Q: What are the two sequences?

A: The target, a DUF2591 domain-containing protein from Pseudomonadota, is: MTRMIEVKVAELSGRALDWAVDAVVSGRPLEVRHHKSGNGEWAFFHEDIPYQQGPAPYSTDWAKGGPLIQKYRISVTGPGHSLGFWSAHMLGSEVMSSCQGLNALQAACRRLVYERLGDTVSVPAELVGGGV

The starting 91-residue minibinder is: NERLFKLAQKFKEKFMKRAKKALKKFDFSDSDESARKLIRKIRKIFKKILKKFFKKHNFSPEERDGLREFLKQLMREVVEYIREKRRKARQ

Backbone model:
């Protein structure tokens, strides 16, 4: 089994964020393992079925992430200030605060993960720093 | 700027923790006056944290203006949360 680390949702990005989004939308987190071929590459698995490409690039590809905004009724706000922070929120949620991101998809994806998994997420260590 | 983003997130965590504590025992079906008193209490907490935040860090005028706008957005989010919870409590 791969090593898991706790990451604040506000700090999730890249493949770690996409992995967390996929866990939410599919309901079944992908496992990260070394590929059996032995070349050192990581592969994704779900109940021993390999997923060669891993989670969809929800946080970087509008075709994948954009539909989530509508499906989960995520409100996205552009920056009203010079710092450039995008915000995403869900009206009526028991979760009080918005999430921030460097762009709309990142903010929305973080907010969805925050809504369903809380303010910290246990993610495979290999996805942090390696796939950003 | 990643430094400013991280500092803004630390402020947000501190403020939201204090706001959640103030909300924990509040009856959302209570009077409008009680809700206004709650919001005023939370606004005082926000102002105290904001004052300490700007004293602790050296920010340029542009950075201060941008951070002030973002941080005021957080206060508005708490107010809207209270208003929405009250609307649900009256349904």
């Amino acid at each position: 089994m791969t090593r898991m680390i706790e990451v604040k949702v506000a700090e999730l990005s890249g493949r770690a964020l996409d992995w967390a989004v996929d866990a939410v939308v599919s309901g079944r987190p992908l496992e990260v393992r070394h590929h059996k071929s032995g070349n050192g590459e990581w592969a994704f698995f779900h109940e021993d079925i390999p997923y060669q490409q891993g989670p969809a690039p929800y946080s970087t590809d509008w075709a994948k992430g954009g539909p989530l905004i509508q499906k989960y009724r995520i409100s996205v706000t552009g920056p009203g200030h010079s710092l450039g922070f995008w915000s995403a929120h869900m009206l009526g949620s028991e979760v009080m605060s918005s999430c921030q991101g460097l762009n709309a998809l990142q903010a929305a994806c973080r907010r969805l993960v925050y809504e369903r998994l809380g303010d910290t997420v246990s993610v495979p260590a290999e996805l942090v720093g390696g796939g950003v | 700027n990643e430094r400013l983003f991280k500092l803004a997130q630390k402020f947000k965590e501190k403020f939201m923790k204090r706001a959640k504590k103030a909300l924990k025992k509040f009856d959302f079906s209570d009077s409008d006056e009680s809700a206004r008193k709650l919001i005023r209490k939370i606004r005082k907490i926000f102002k105290k944290i904001l004052k300490k935040f700007f004293k602790k860090h050296n920010f340029s005028p542009e950075e201060r203006d941008g951070l002030r706008e973002f941080l005021k957005q957080l206060m508005r989010e708490v107010v809207e949360y209270i208003r929405e919870k009250r609307r649900k409590a009256r349904q």

Q: Where do they meet?

A: Binder helix 1 (including positions 5–23) and helix 3 (including 67–88) lie against target loops and strands running roughly from H81 to Q100. All structures and outcomes here are computed predictions, not measurements. Each variant is built on the best design so far, the baseline.

Q: How does F5T+A19D+E84S compare with the baseline?

A: It is predicted to bind far worse, with no reliable pose. Binder F5 packs against target F85 and Q100, and threonine is probably too small to replace it. A19D also puts a charge near the target's nonpolar M96, while E84S shortens a side chain resting on target G92.

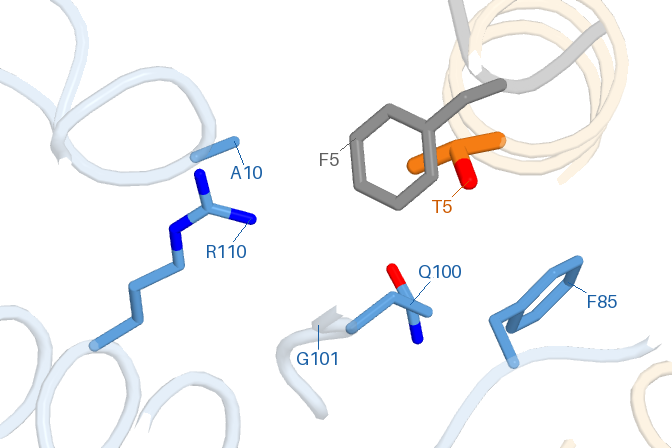
F5T near target F85 and Q100, with the old side chain gray, the new one orange and target residues blue. In every panel, a dashed line is a polar contact in that particular model; the text goes by what most predictions agree on, which may be fewer bonds.

Q: What would you expect from L4M+F70I+E80D+E84D?

A: Weaker binding, likely. Binder F70 reaches target H81, F85 and Q100, whereas isoleucine packs only against G84 and F85. The shorter aspartates merely graze target L91, and M4 scarcely reaches F85. Lost reach may outweigh the contacts gained elsewhere.

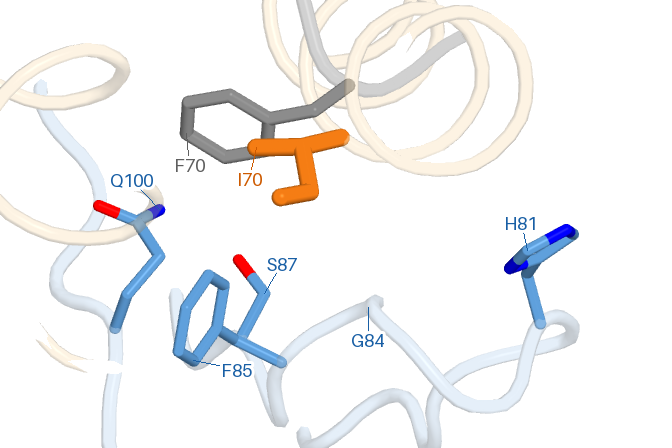
F70I beside target H81, G84, F85 and Q100.

Q: Does K20F+L67F+F70L+Y81H loosen the hold on the target?

A: Yes, the predicted hold is greatly reduced, and no dependable pose emerges. Binder K20 and Y81 pack on target M96, L67 on L83, and F70 on F85. Both ends of the interface change together, so blame cannot be assigned.

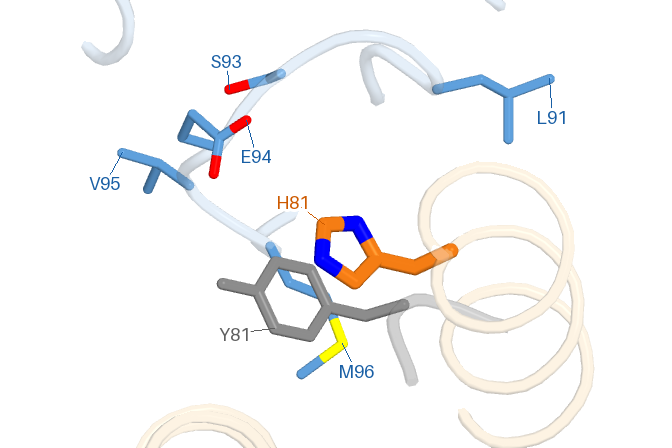
Y81H near target L91, E94 and M96.

Q: Which way does M16Q+E69M+F70E shift affinity?

A: Predicted affinity drops sharply, leaving the pose uncertain. Binder M16 packs on target M96 and S97, and F70 on F85; polar replacements plausibly suit these greasy contacts poorly. Binder E69 only brushes target H81 to begin with.

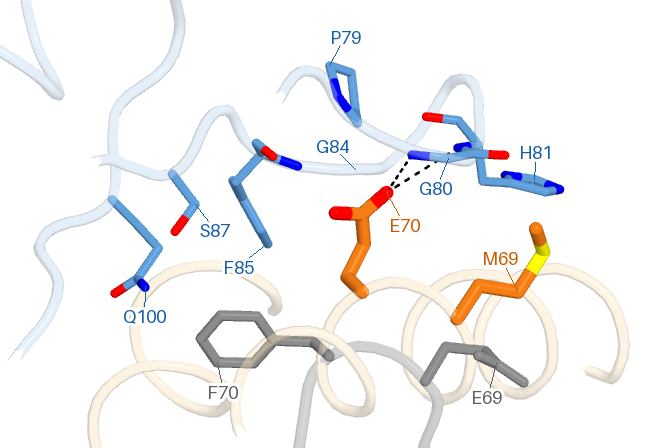
F70E+E69M around target H81, F85 and Q100.

Q: Does N1S+L67F+E77I+R86M compromise binding?

A: No, it is a predicted improvement and becomes the baseline. Binder position 77 trades hydrogen bonds to target S98 for packing on H89, perhaps sparing the cost of burying a charge. F67 keeps the contact with target L83. Binder E80 gains a hydrogen bond to target H89, and E62 a backbone one to S82. Positions 1 and 86 make no lasting contact.

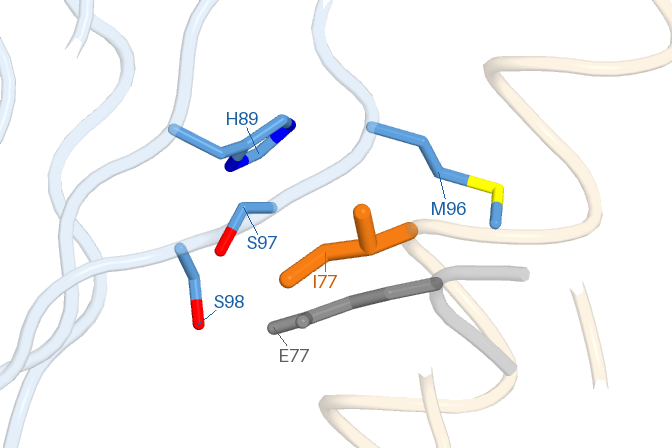
E77I beside target H89 and S98.

Q: How does K12V+E63W+I77T+Y81L compare?

A: Modelled binding is far worse, without a trustworthy pose. Valine cannot make binder K12's side-chain hydrogen bonds to target S98 and Q100. T77 and L81 offer less surface to target H89 and M96, and W63 adds bulk near S82. Any could contribute.

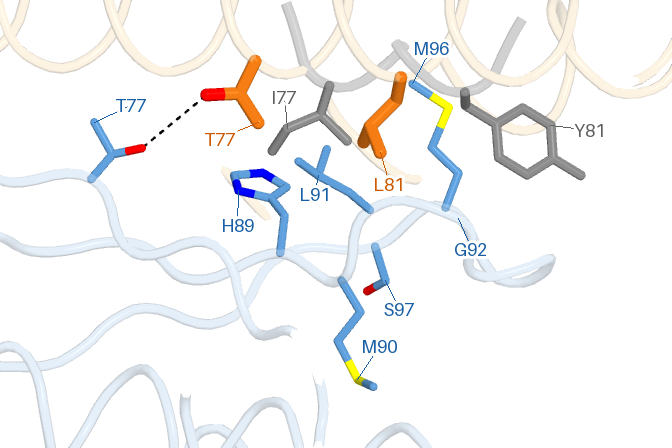
Y81L+I77T near target H89, L91 and M96.

Q: What should I expect from E63M+E69D+Q73W+E84A?

A: Expect weaker binding. Binder W73 packs on target S87 and S98, where glutamine made only glancing contact, but A84 loses target G92. M63 and D69 stay marginal. The contacts do not clearly explain the decline.

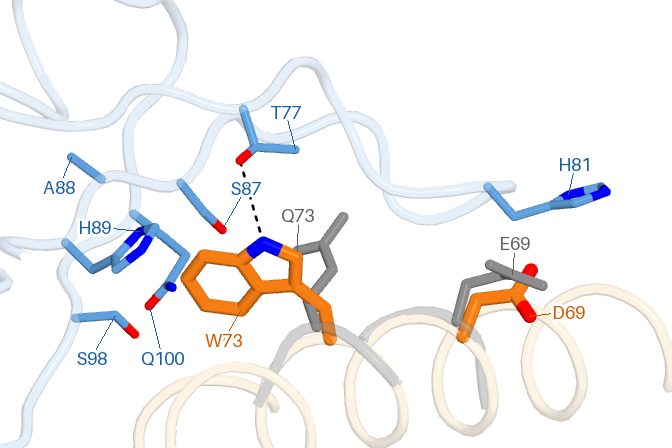
Q73W+E69D near target H81, S87 and S98.

Q: Is the hold reduced by A8Q+E13M+L23F?

A: Yes, severely in the prediction, with no credible pose. Binder A8 sits against target F85, where glutamine may not fit. E13M removes a like-charge approach to target D119, which alone should help, and L23F enlarges a side chain touching target M96.

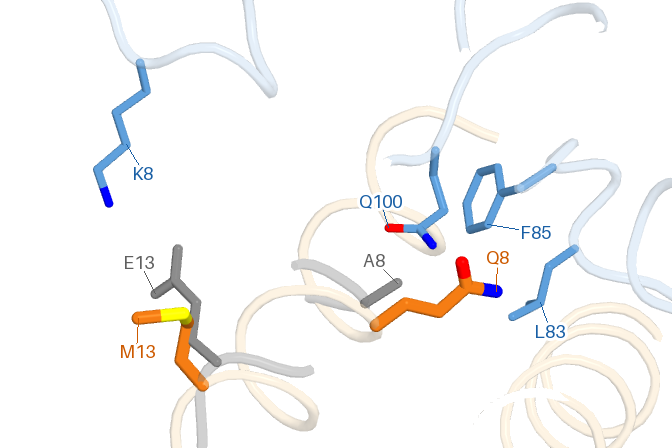
A8Q+E13M laid onto the earlier design's pose, near target K8, F85 and Q100.

Q: In which direction does E62S+F67V+Q73T+V78T move affinity?

A: Neither; affinity is likely about unchanged, so the baseline stays. Binder V67 still packs on target L83 and T78 on M96, while T73 remains peripheral. S62 loses the backbone hydrogen bond to target S82, apparently at little cost.

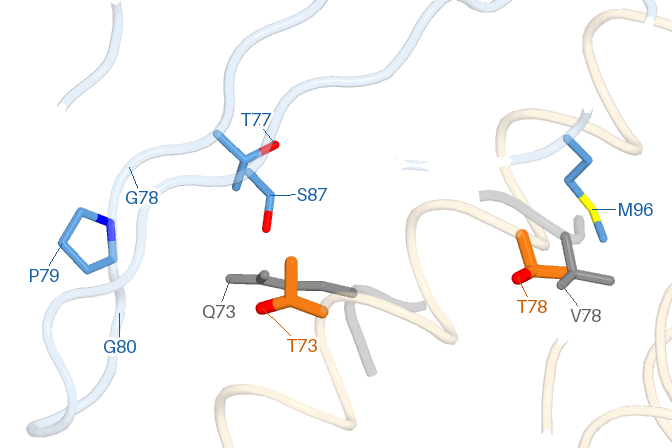
Q73T+V78T near target T77, S87 and M96.

Q: Is binding compromised by A19Y+K85M+K88M?

A: Yes, heavily, by prediction. Binder Y19 gains packing and a hydrogen bond with target M96. However, the methionines give up binder K85's salt bridge to target E94 and K88's hydrogen bond to the G92 backbone. This edge may prefer polar partners, though the tyrosine could also be responsible.

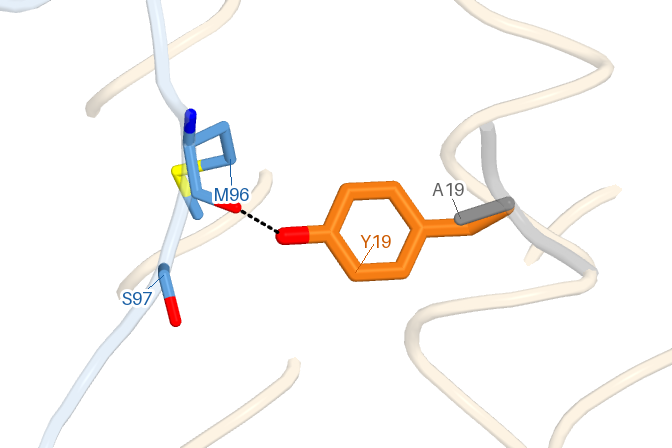
A19Y beside target M96 and S97.

Q: How does F5L+A8G+K12N measure up?

A: It is predicted to bind better and becomes the baseline. Binder L5 keeps target F85 and Q100 and adds G101 and L102, while G8 only skims F85. N12 keeps the hydrogen bond to the target's S98 backbone and packs on S98 and Q100. Smaller side chains may let helix 1 settle closer: binder Q9, K20 and Y81 now hydrogen-bond to the target backbone at A10, M96 and E94, respectively.

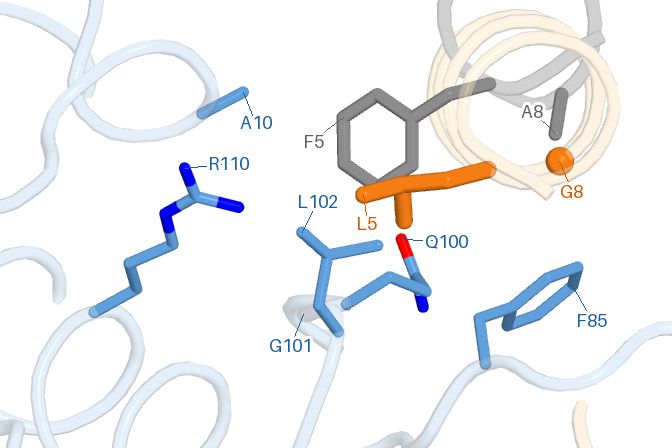
F5L+A8G around target F85, Q100, G101 and L102.

Q: What would you expect with L5K+E63M+F70Q?

A: Much weaker binding, probably, as no convincing pose is found. Binder L5 and F70 both cover target F85 and Q100, and charged or polar replacements presumably suit that aromatic patch badly. Position 63 is only a fringe contact.

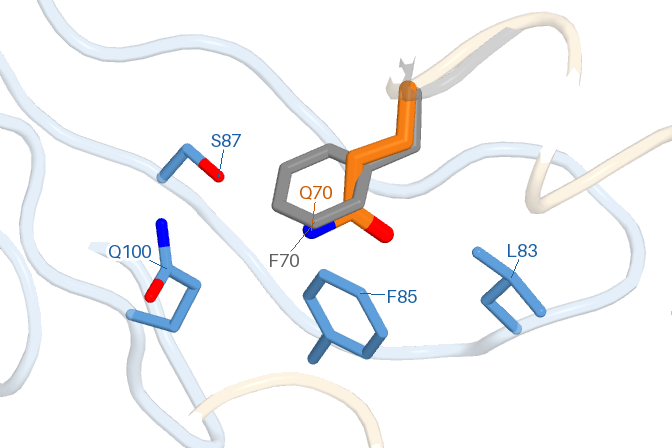
F70Q laid onto the earlier design's pose, near target F85 and Q100.

Q: Does L4I+L5A+L23V weaken the hold?

A: Yes, the modelled hold is reduced. Binder I4 still packs on target L83, but A5 retains only F85, and V23 hardly reaches M96. Thinner packing at both ends of helix 1 is the likely cause.

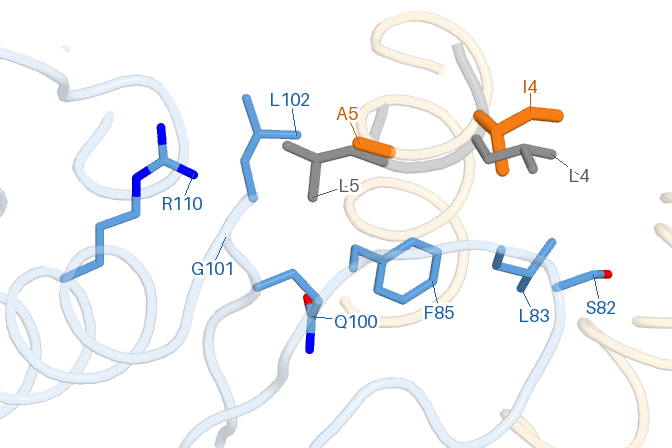
L5A+L4I near target L83, F85 and L102.

Q: Where does E2K+L23F+E63D send affinity?

A: Predicted affinity stays about level, and the baseline stands. Binder K2 now packs on target L102 and D63 on L83, without evident benefit. F23 keeps target M96, suggesting that L23F alone does not explain the earlier collapse with A8Q+E13M.

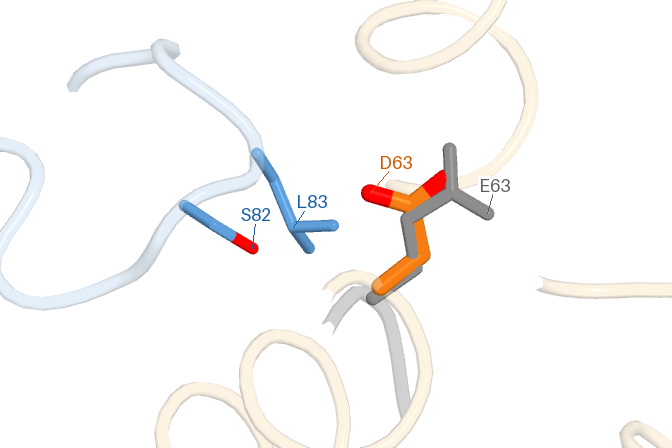
E63D beside target S82 and L83.

Q: Does L4A+F70Y+I77F compromise binding?

A: No, it roughly matches the baseline in the prediction and is not carried forward. Binder Y70 keeps a ring on target F85 and hydrogen-bonds to Q100. F77 spreads across target H89, L91, M96 and S97, and A4 packs on L83 and F85. Losses elsewhere, including binder E62's bond to target S82, may offset these gains.

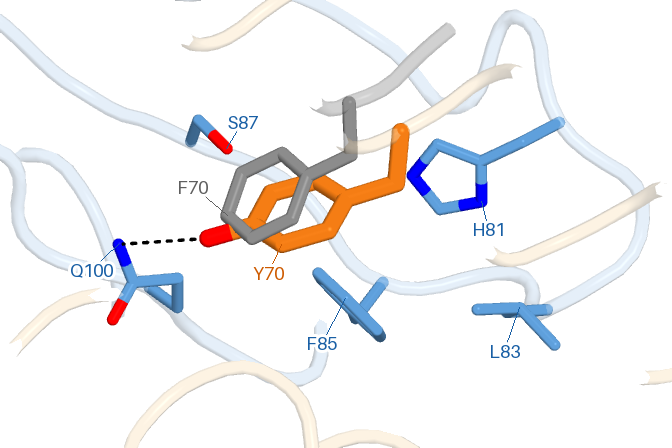
F70Y beside target H81, F85 and Q100.

Q: How does K20R+F59L+K85R compare?

A: It is predicted to bind better, and the swaps are kept. Binder R20 retains the hydrogen bond to the target's M96 backbone but loses its packing. R85 loses the salt bridge to target E94, and loop residue L59 stays off the interface. The gain may be indirect: binder N12 adds hydrogen bonds to target S98 and Q100, and M16 packs on S97.

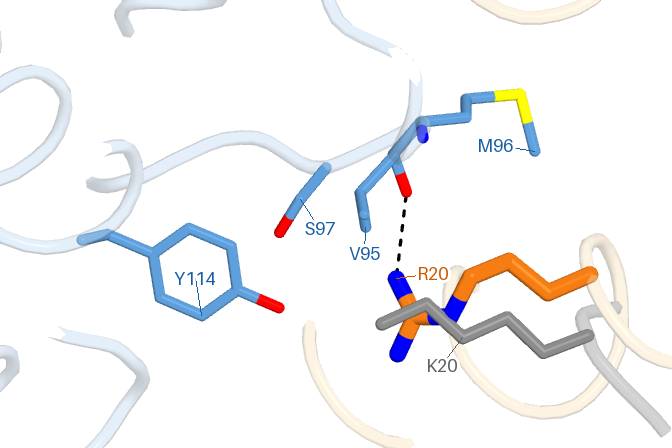
K20R near target M96 and S97.

Q: Which design is best overall?

A: That last variant, predicted to bind far better than the start, with a confidently modelled interface. It carries N1S+F5L+A8G+K12N+K20R+F59L+L67F+E77I+K85R+R86M: SERLLKLGQKFNEKFMKRARKALKKFDFSDSDESARKLIRKIRKIFKKILKKFFKKHNLSPEERDGFREFLKQLMRIVVEYIRERMRKARQ

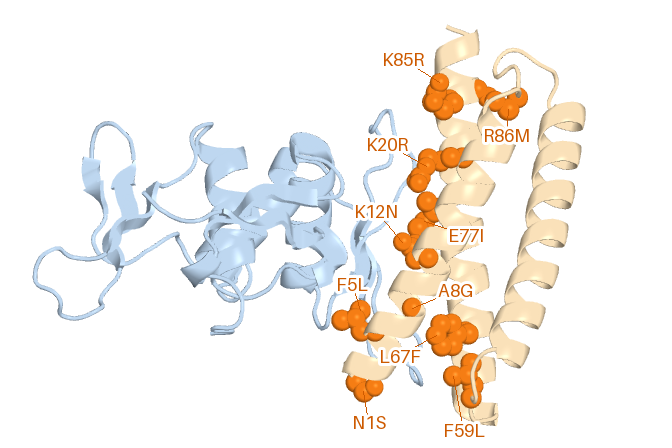
The final complex, target pale blue and binder pale orange, with side chains that differ from the start as orange spheres.

Q: What does this target want from a binder?

A: No swap is tested alone, so these are inferences. The predictions favor covering two nonpolar patches. At target F85, they favor leucine at binder position 5, a tiny residue at 8, and phenylalanine or tyrosine at 70. At target M96, they favor M16, Y81 and leucine or phenylalanine at 23. Position 77 suits a sizeable hydrophobic residue against target H89, while 67 accepts various hydrophobic residues against L83.

Polar contacts complete the interface: binder N12 to target S98 and Q100, and lysine or arginine at binder 20 to the target's M96 backbone. The predictions argue against small or polar residues at binder 5, bulk at 8, losing the ring at 70, and stripping the charges from both 85 and 88.